How does a protein grip a greasy patch with charges around it? The target here is a bacterial polyketide cyclase/dehydrase, and the site is a helical stretch rich in aromatic and aliphatic side chains, interrupted by arginines and neighboured by a lysine-bearing loop. A binder has to cover the nonpolar surface while leaving those positive charges with water or a suitable partner.

The target sequence is: MEFSITTDVDAPPQVVFAVLSEVERWPEWTPTVTRVERLGDAGAPLALGSRLRIVQPKVPPGEWTVTALEPDRGFRLVSRSPGATVEANHRAEPTEGGQRSRVTLSVTFGGFLGRAIGWFMRGLNERYLAEEAAGLKRRSEERARGTA

The starting binder, a nanobody, is: EVQLVESGGGLVQAGDSLRLSCTASGRTYRIAGMAWFRQAPGKEREFVSVIDFSRGNTDYADSVRGRFSISADSAKNTVYLQMNSLKPEDTAVYYCAVGGEKLTDDELEFLLDFHWGQGTQVTVSS

Predicted complex (target, then binder):
Amino acid sequence: MEFSITTDVDAPPQVVFAVLSEVERWPEWTPTVTRVERLGDAGAPLALGSRLRIVQPKVPPGEWTVTALEPDRGFRLVSRSPGATVEANHRAEPTEGGQRSRVTLSVTFGGFLGRAIGWFMRGLNERYLAEEAAGLKRRSEERARGTA
Amino acid sequence: EVQLVESGGGLVQAGDSLRLSCTASGRTYRIAGMAWFRQAPGKEREFVSVIDFSRGNTDYADSVRGRFSISADSAKNTVYLQMNSLKPEDTAVYYCAVGGEKLTDDELEFLLDFHWGQGTQVTVSS
């Protein structure tokens, strides 16, 4: 079961990616994240295989692994539990000659329990994606204006 | 702790109907909804249907959509599965599961801690 949102951002993809990849700073721009901890790689750039603990309101803390990463474009996080997998994707694609971005945030619930979990949480999932997209847009646009 | 009791299984012929029921008891405070799963011999457990108690919204696996109908009596923490036009491939142990309560930190934590019954056998002969 997949939930997705797409938003246009007045910032280049490299700025959006920089905001996204600073995972420990997510609480500064989205109310959907209370805290992000790096597991075993504090201070290192986000990379394939990086592990995170993400604390969010109204859900149990999750451990996530970076399973795909494309610099200046996006990355994927995967969390696994018995009977369920959750995949979170973050993509920024260039628009208007690379001066702006189209950002897609998505979450996919897999496994036999994932269908039920995703369905029960569908309202929360949609709200969290909307809040994350809005926060990412604001932070990226502020950073782009501040550096221009 | 939540306890779940499924009932209504049995041996039937293809094309027959059965109605399953499942009642939750114990720590059932503000259960958000209930779901049905099934497991055939030698196969993985699979999702069948789900209902939320707040609005009565439902969903179904594609393999049962149009043949199965889920309903609930949320005041009694009970869910029903009406199974029509049964096929041999519907043969399985059917499990109900309860998901947590309305969305607060405690309710969501309870939702992710699914509780299972013992299951009820459904056998559909051709």
């Amino acid at each position: 079961m997949e939930f997705s949102i797409t938003t246009d951002v007045d910032a280049p993809p490299q700025v959006v990616f920089a905001v996204l990849s600073e995972v420990e700073r997510w609480p500064e721009w989205t109310p959907t994240v209370t805290r992000v901890e790096r597991l075993g790689d504090a201070g290192a750039p986000l990379a394939l295989g990086s592990r995170l603990r993400i604390v969010q309101p109204k859900v149990p803390p999750g451990e996530w692994t970076v399973t795909a990463l494309e610099p200046d474009r996006g990355f994927r996080l995967v969390s696994r539990s018995p009977g369920a997998t959750v995949e979170a994707n973050h993509r920024a694609e260039p628009t208007e000659g690379g001066q702006r971005s189209r950002v897609t945030l998505s979450v996919t619930f897999g496994g036999f329990l994932g269908r039920a979990i995703g369905w029960f949480m569908r309202g929360l999932n949609e709200r969290y994606l909307a809040e994350e997209a809005a926060g990412l847009k604001r932070r990226s646009e502020e950073r782009a204006r501040g550096t221009a | 702790e939540v306890q779940l009791v499924e009932s209504g299984g049995g041996l039937v012929q293809a094309g027959d109907s059965l109605r399953l029921s499942c009642t939750a008891s114990g720590r059932t405070y503000r259960i958000a909804g209930m779901a049905w799963f099934r497991q055939a011999p030698g196969k993985e457990r699979e999702f069948v249907s789900v209902i939320d108690f707040s609005r009565g919204n439902t969903d179904y696996a594609d393999s049962v959509r149009g043949r199965f109908s889920i309903s609930a009596d949320s005041a009694k923490n009970t869910v029903y599965l009406q199974m029509n036009s049964l096929k041999p491939e519907d043969t399985a142990v059917y499990y109900c599961a309860v998901g947590g309560e309305k969305l607060t930190d405690d309710e969501l934590e309870f939702l992710l801690d699914f509780h299972w019954g013992q299951g009820t056998q459904v056998t559909v002969s051709s």

All the structures and binding outcomes that follow are computed predictions; none comes from an experiment. Residues are numbered sequentially along each chain, without an antibody numbering scheme. Swapped residues always belong to the binder, and the partners they touch belong to the target.

At the outset, binder framework residues Phe37, Arg45, Phe47 and Trp116 cover the target's Phe112, Leu113, Arg115 and Ala116. The binder's second variable loop, CDR2, gathers around target Trp119, while its third, CDR3, reaches target Pro60 and the helix. This design is the current lead until a candidate improves on it.

The first candidate changes isoleucine 51 to leucine and aspartate 59 to tryptophan, both in CDR2. Ile51 only grazes the target's Trp119 and Phe120, whereas Asp59 lies against Trp119 and forms a salt bridge with Arg115. Predicted affinity is far lower, and no reliable bound arrangement emerges. Replacing a charge partner with a bulky ring is a plausible cause, although the leucine may contribute.

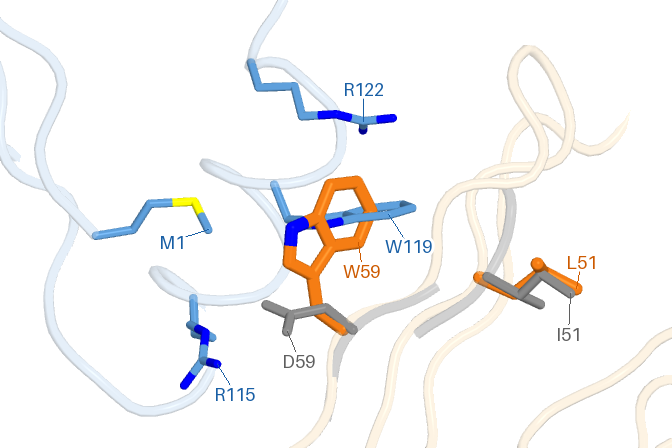
Aspartate 59 to tryptophan and isoleucine 51 to leucine, overlaid on the earlier pose near target Arg115, Trp119 and Arg122, with old side chains gray, new ones orange and target residues blue. Each close-up shows one of several predicted models, with close polar atoms joined by dashes; the text goes by what most predictions agree on, which may be fewer bonds.

Next come glycine 33 to tryptophan in CDR1 and leucine 108 to glutamate in CDR3. Gly33 just brushes target Phe120, and Leu108 just brushes Lys58. This candidate is expected to be a stronger binder and becomes the current lead. Trp33 rests on Phe120, while Glu108 finds no lasting partner. Binder Ala32 also gains Phe120 and binder Phe110 gains Lys58, though some contacts go, including binder Asp52's salt bridge with Arg122. The indole probably covers nonpolar surface that glycine cannot, but the swaps are not tested separately.

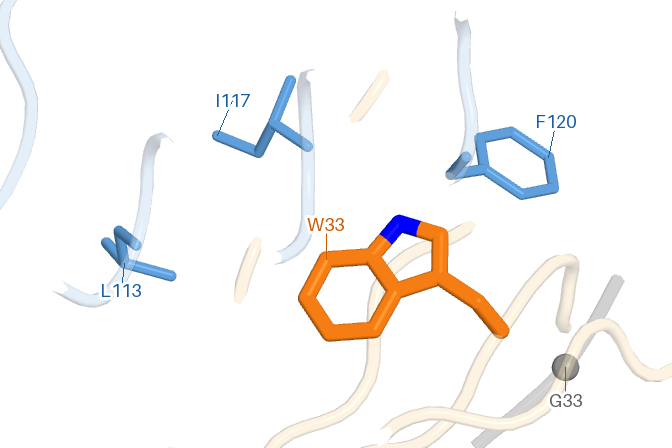
Glycine 33 to tryptophan, with target Leu113, Ile117 and Phe120.

In CDR3, glycine 99 to leucine is paired with glutamate 107 to aspartate. Neither original residue touches the target consistently. The pair is predicted to be strongly deleterious, and the complex cannot be modelled with confidence. Contacts do not explain this; the loop may need glycine's small size or flexibility.

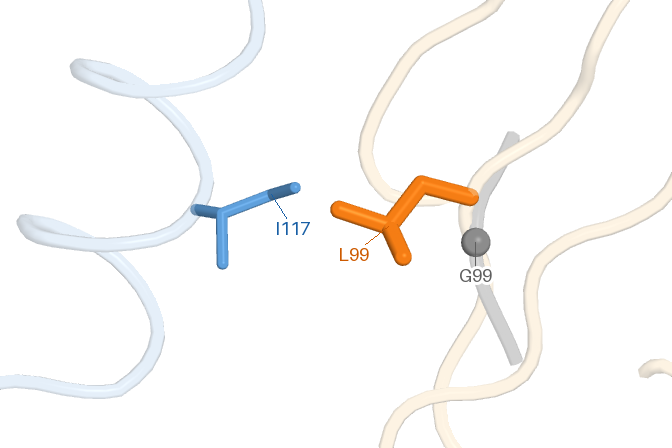
Glycine 99 to leucine, with target Ile117.

Another candidate takes alanine 32 to glycine and aspartate 52 to arginine. Ala32 sits against target Phe120, and Asp52 against both Trp119 and Phe120. Predicted affinity is lower. Arg52 keeps both rings and adds a hydrogen bond to the Phe120 backbone, but Gly32 hardly reaches Phe120. The lost methyl group, or a positive charge brought to an already positive site, may outweigh the new bond.

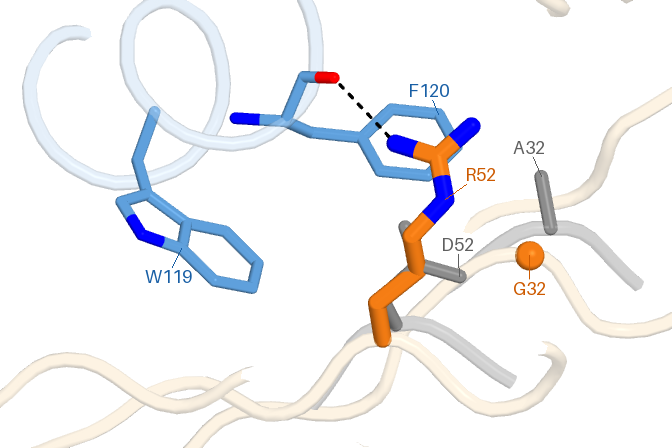
Aspartate 52 to arginine and alanine 32 to glycine, with target Trp119 and Phe120.

Now consider tryptophan 33 to valine with phenylalanine 110 to glutamate. Trp33 covers target Phe120, and Phe110 leans on Lys58. The result is expected to be a much weaker binder, with no dependable pose. Although glutamate could in principle pair with the lysine, removing both aromatic rings probably sacrifices too much nonpolar packing.

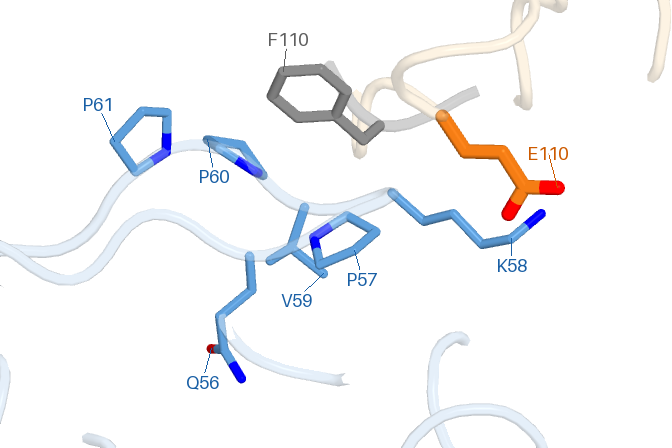
Phenylalanine 110 to glutamate, beside the target loop from Gln56 to Pro61.

The following candidate changes phenylalanine 110 to tyrosine and phenylalanine 114 to valine. These CDR3 rings touch target Lys58 and Ile117, respectively. The swaps are predicted to be beneficial, and both pass into the current lead. Tyr110 stays on Lys58, while Val114 meets Leu113. Tyrosine's hydroxyl may suit the polar edge of the site, and valine may fit more easily against the helix; either could account for the gain.

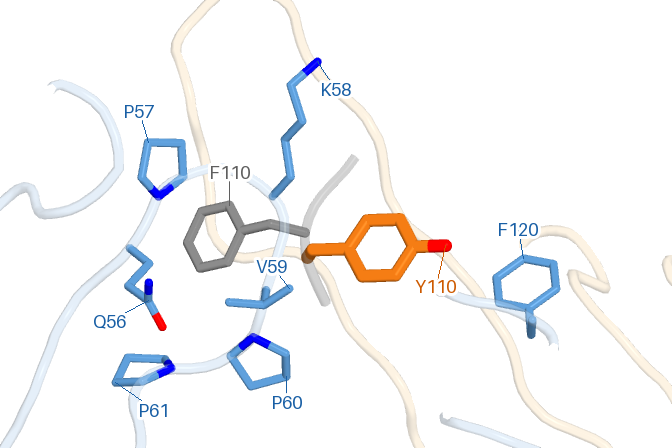
Phenylalanine 110 to tyrosine, with target Lys58, its loop neighbours and Phe120.

Back in CDR2, aspartate 52 to methionine comes with threonine 58 to valine. Asp52 contacts target Trp119 and Phe120, while Thr58 skims Trp119. Predicted affinity falls steeply, and the binder's placement becomes uncertain. Both swaps remove polar groups that may help hold the loop in shape. A residue next to aromatic rings need not itself be greasy.

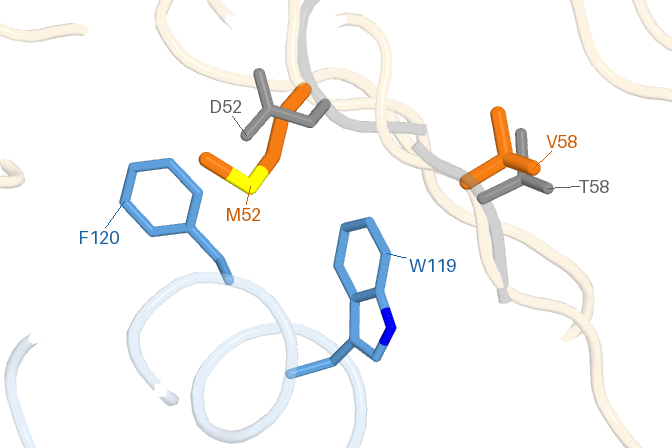
Aspartate 52 to methionine and threonine 58 to valine, with target Trp119 and Phe120.

Asparagine 57 to arginine is then combined with threonine 58 to isoleucine. Asn57 lies on target Trp119, which Thr58 touches only lightly. This candidate is expected to be a far weaker binder. The new residues keep those same contacts, while binder Val50 loses Ala116 and binder Leu111 gains Phe120 and Met121. Arg57 may be repelled by target Arg122, though this is also the second poor result involving the loss of Thr58.

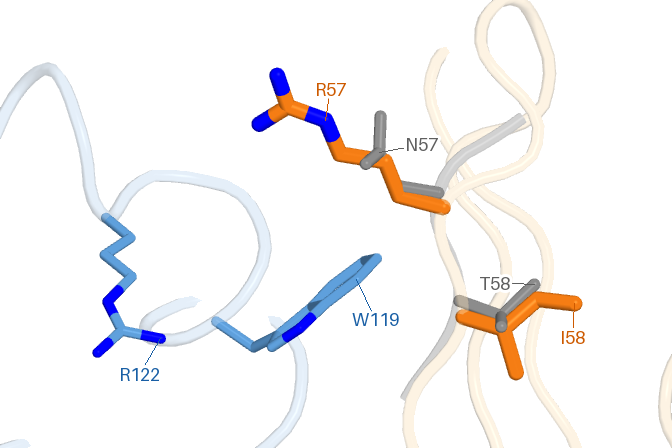
Asparagine 57 to arginine and threonine 58 to isoleucine, with target Trp119 and Arg122.

The next swaps are valine 50 to phenylalanine and asparagine 57 to tyrosine. Val50 nestles against target Ala116 and Trp119, and Asn57 also meets Trp119. Together they are predicted to be severely deleterious, leaving no credible model of the complex. The space around Trp119 may be too tight for the added rings.

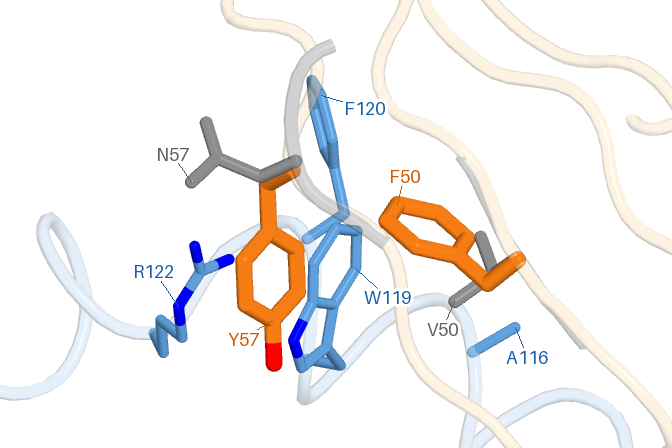
Valine 50 to phenylalanine and asparagine 57 to tyrosine, overlaid on the earlier pose with target Ala116, Trp119, Phe120 and Arg122.

Isoleucine 51 to histidine accompanies a reversal, tyrosine 110 to phenylalanine. Ile51 has marginal contact with target Trp119, and Tyr110 rests on Lys58. Predicted affinity drops. His51 has no stable partner, whereas Phe110 touches Lys58, Phe120 and Leu124 and forms a backbone hydrogen bond with Lys58. Binder Val50 loses Ala116, and binder Leu112 loses Pro60. Histidine may disturb the support beneath CDR2, or the missing hydroxyl may matter.

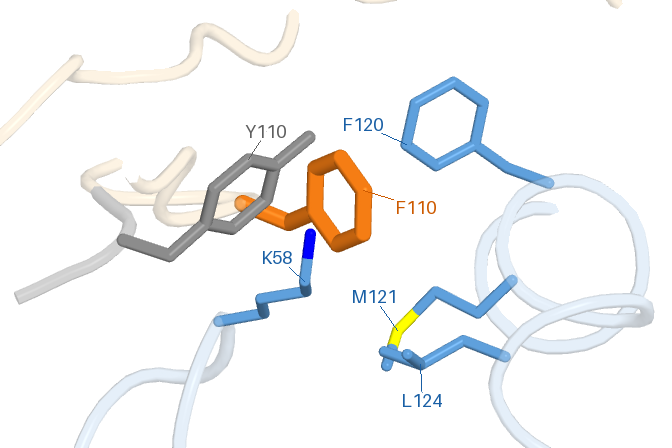
Tyrosine 110 to phenylalanine, with the old binder overlaid on the new pose beside target Lys58, Phe120, Met121 and Leu124.

A further candidate changes glutamate 109 to alanine and leucine 112 to glutamate. Glu109 has no regular partner, while Leu112 touches target Pro60. The combination is predicted to be neutral, so the current lead stands. Ala109 grazes Lys58, and Glu112 leaves Pro60. Binder Leu111 may compensate by reaching Phe120 and making a backbone hydrogen bond with Lys58.

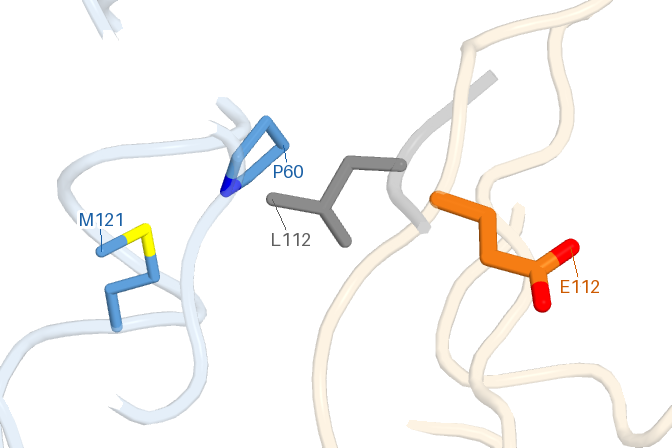
Leucine 112 to glutamate, with target Pro60 and Met121.

Glutamate 109 to isoleucine is tried with tyrosine 110 to isoleucine. Of the old pair, only Tyr110 holds a steady contact, with target Lys58. Predicted affinity is about the same, and neither swap is kept. Ile110 still packs against Lys58, Ile109 brushes it, and binder Leu111 again bonds to its backbone. Position 110 apparently can manage without a ring when it retains nonpolar bulk.

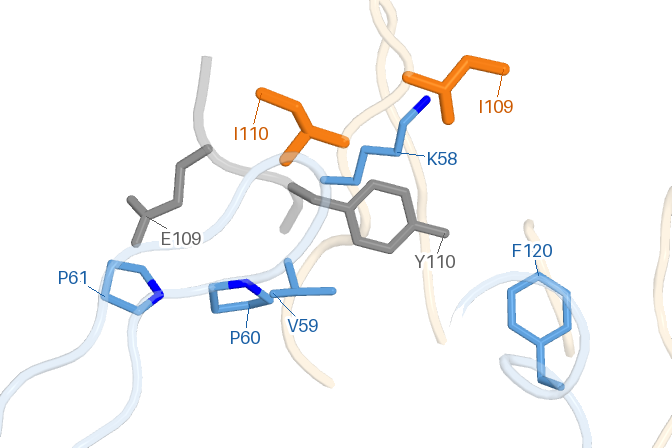
Tyrosine 110 and glutamate 109 to isoleucine, with target Lys58, Val59, Pro60, Pro61 and Phe120.

Then come asparagine 57 to methionine and leucine 112 to tyrosine, replacing residues that touch target Trp119 and Pro60, respectively. The candidate is expected to bind about as well as the current lead, which stays. Met57 keeps Trp119, and Tyr112 spans Pro60 and Phe120. With glutamate also tolerated, binder position 112 seems fairly permissive.

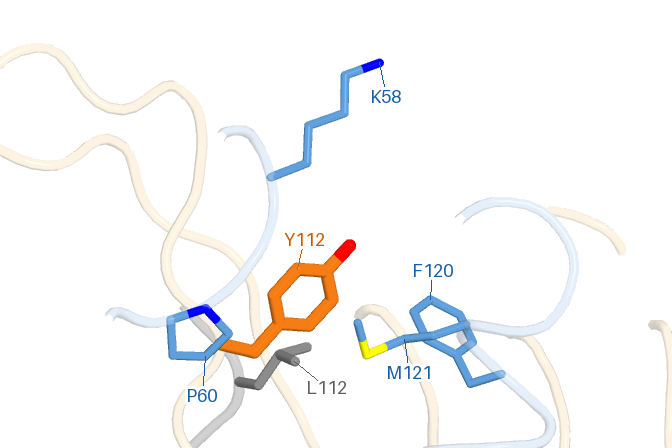
Leucine 112 to tyrosine, with target Lys58, Pro60, Phe120 and Met121.

Valine 50 to phenylalanine returns, now with aspartate 52 to tryptophan. Val50 contacts target Ala116 and Trp119, and Asp52 contacts Trp119 and Phe120. Predicted affinity is much lower, and no trustworthy pose is found. Crowding is again a reasonable inference, since both side chains grow where the surfaces already meet.

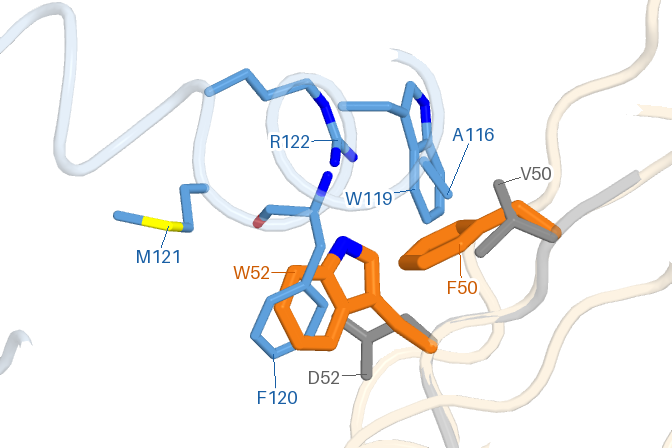
Aspartate 52 to tryptophan and valine 50 to phenylalanine, overlaid on the earlier pose with target Ala116, Trp119, Phe120 and Arg122.

Another pairing is asparagine 57 to aspartate with glutamate 101 to serine. Asn57 lies against target Trp119, and Glu101, in CDR3, just reaches Phe120. The candidate is expected to be a stronger binder and takes over as the current lead. Asp57 keeps Trp119 and forms a salt bridge with Arg122, while Ser101 makes no persistent contact. Binder Glu107 now pairs with Lys58, and binder Tyr110 shifts its packing to Phe120 and Met121. Adding charge without adding bulk probably suits position 57, but the rearranged CDR3 may share the credit.

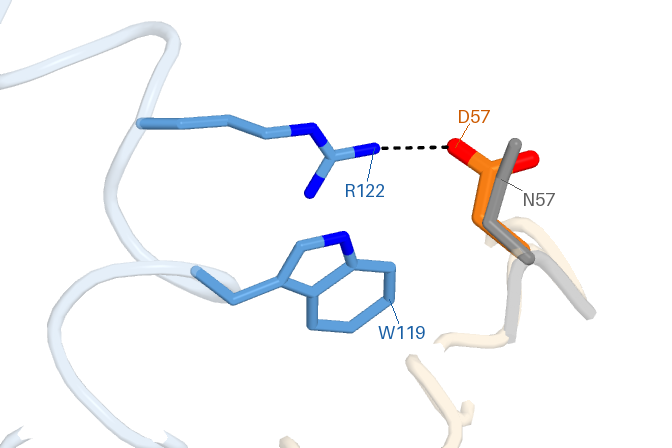
Asparagine 57 to aspartate, with target Trp119 and Arg122.

From this design, valine 50 to tyrosine is combined with aspartate 57 to leucine. Val50 sits on target Ala116 and Trp119, while Asp57 engages Trp119 and Arg122. The swaps are predicted to be highly deleterious, and the binding pose is unresolved. Leucine cannot form the salt bridge, and a ring at position 50 probably crowds the helix once more.

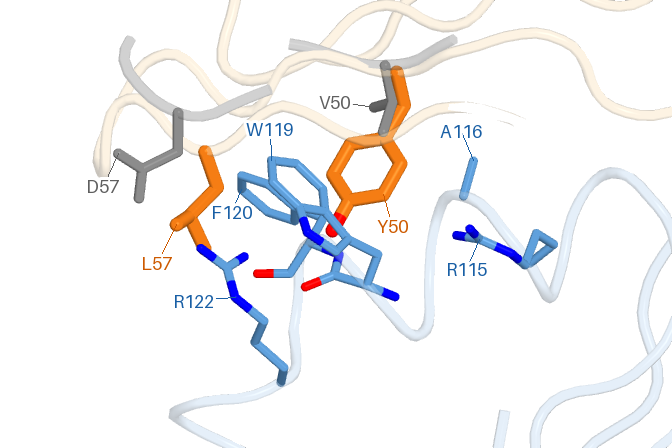
Valine 50 to tyrosine and aspartate 57 to leucine, overlaid on the earlier pose with target Arg115, Ala116, Trp119, Phe120 and Arg122.

Isoleucine 51 to glutamine comes with leucine 111 to serine. The old residues make only glancing contact, with target Trp119 and Pro60 respectively. Predicted affinity drops sharply. Neither replacement holds a contact, and binder Trp33 loses Ile117 while binder Val50 loses Ala116. The original side chains may brace the binder's loops. Since candidates with leucine or histidine at position 51 also fare poorly, isoleucine's particular shape may matter.

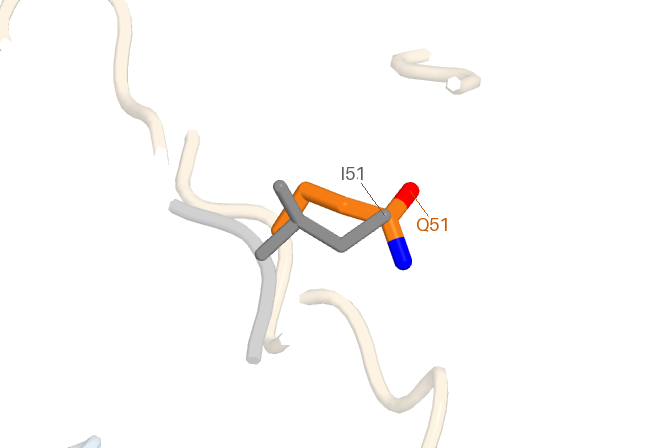
Isoleucine 51 to glutamine, with no target residue near enough to draw.

Consider also alanine 32 to isoleucine with aspartate 57 to glutamate. Ala32 touches target Phe120, and Asp57 lies on Trp119 while pairing with Arg122. This candidate is expected to be a weaker binder. Both replacements preserve those interactions, yet binder Trp33 loses Ile117, binder Val50 loses Ala116, and binder Glu107 loses its bridge to Lys58. The larger side chains may nudge the binder out of its seat.

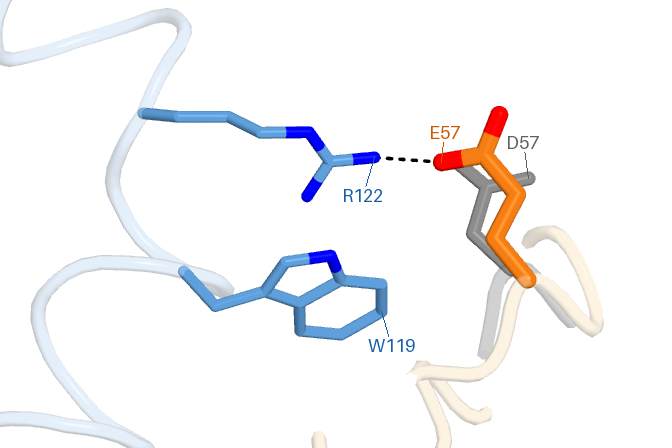
Aspartate 57 to glutamate, with target Trp119 and Arg122.

The best design overall is therefore the one carrying Trp33, Asp57, Ser101, Glu108, Tyr110 and Val114. Its predicted affinity is far higher than that of the starting nanobody, and its interface is modelled with confidence.

Its sequence is: EVQLVESGGGLVQAGDSLRLSCTASGRTYRIAWMAWFRQAPGKEREFVSVIDFSRGDTDYADSVRGRFSISADSAKNTVYLQMNSLKPEDTAVYYCAVGGSKLTDDEEEYLLDVHWGQGTQVTVSS

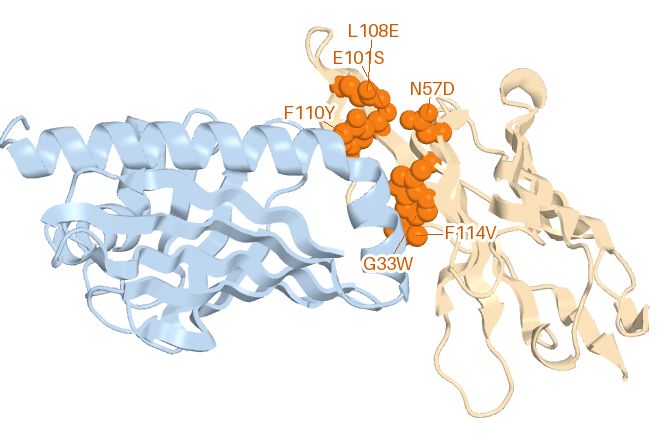
The final complex, with the target pale blue, the binder pale orange and side chains that differ from the start as orange spheres.

The predictions favor a binder that covers the helix with nonpolar groups and meets the surrounding positive charges with carboxylates. Binder Phe37, Trp116 and Val114 cover the target's Phe112 and Leu113 region. Around target Phe120, the favored set is a small Ala32, a large Trp33 and a bulky, largely nonpolar residue at 110, here tyrosine. Target Trp119 is best met by compact Val50 and Asp52. Binder Asp57, Asp59 and Glu107 pair with target Arg122, Arg115 and Lys58, respectively, while binder positions 109 and 112 appear tolerant.

Because the swaps come in pairs, the cautions are inferences too. The predictions disfavor rings at binder positions 50, 52 and 59, arginine at 52 or 57, and glutamate at 110. They also favor leaving the binder's Ile51, Thr58, Gly99 and Leu111 alone, as these touch the target little but may hold the loops in place.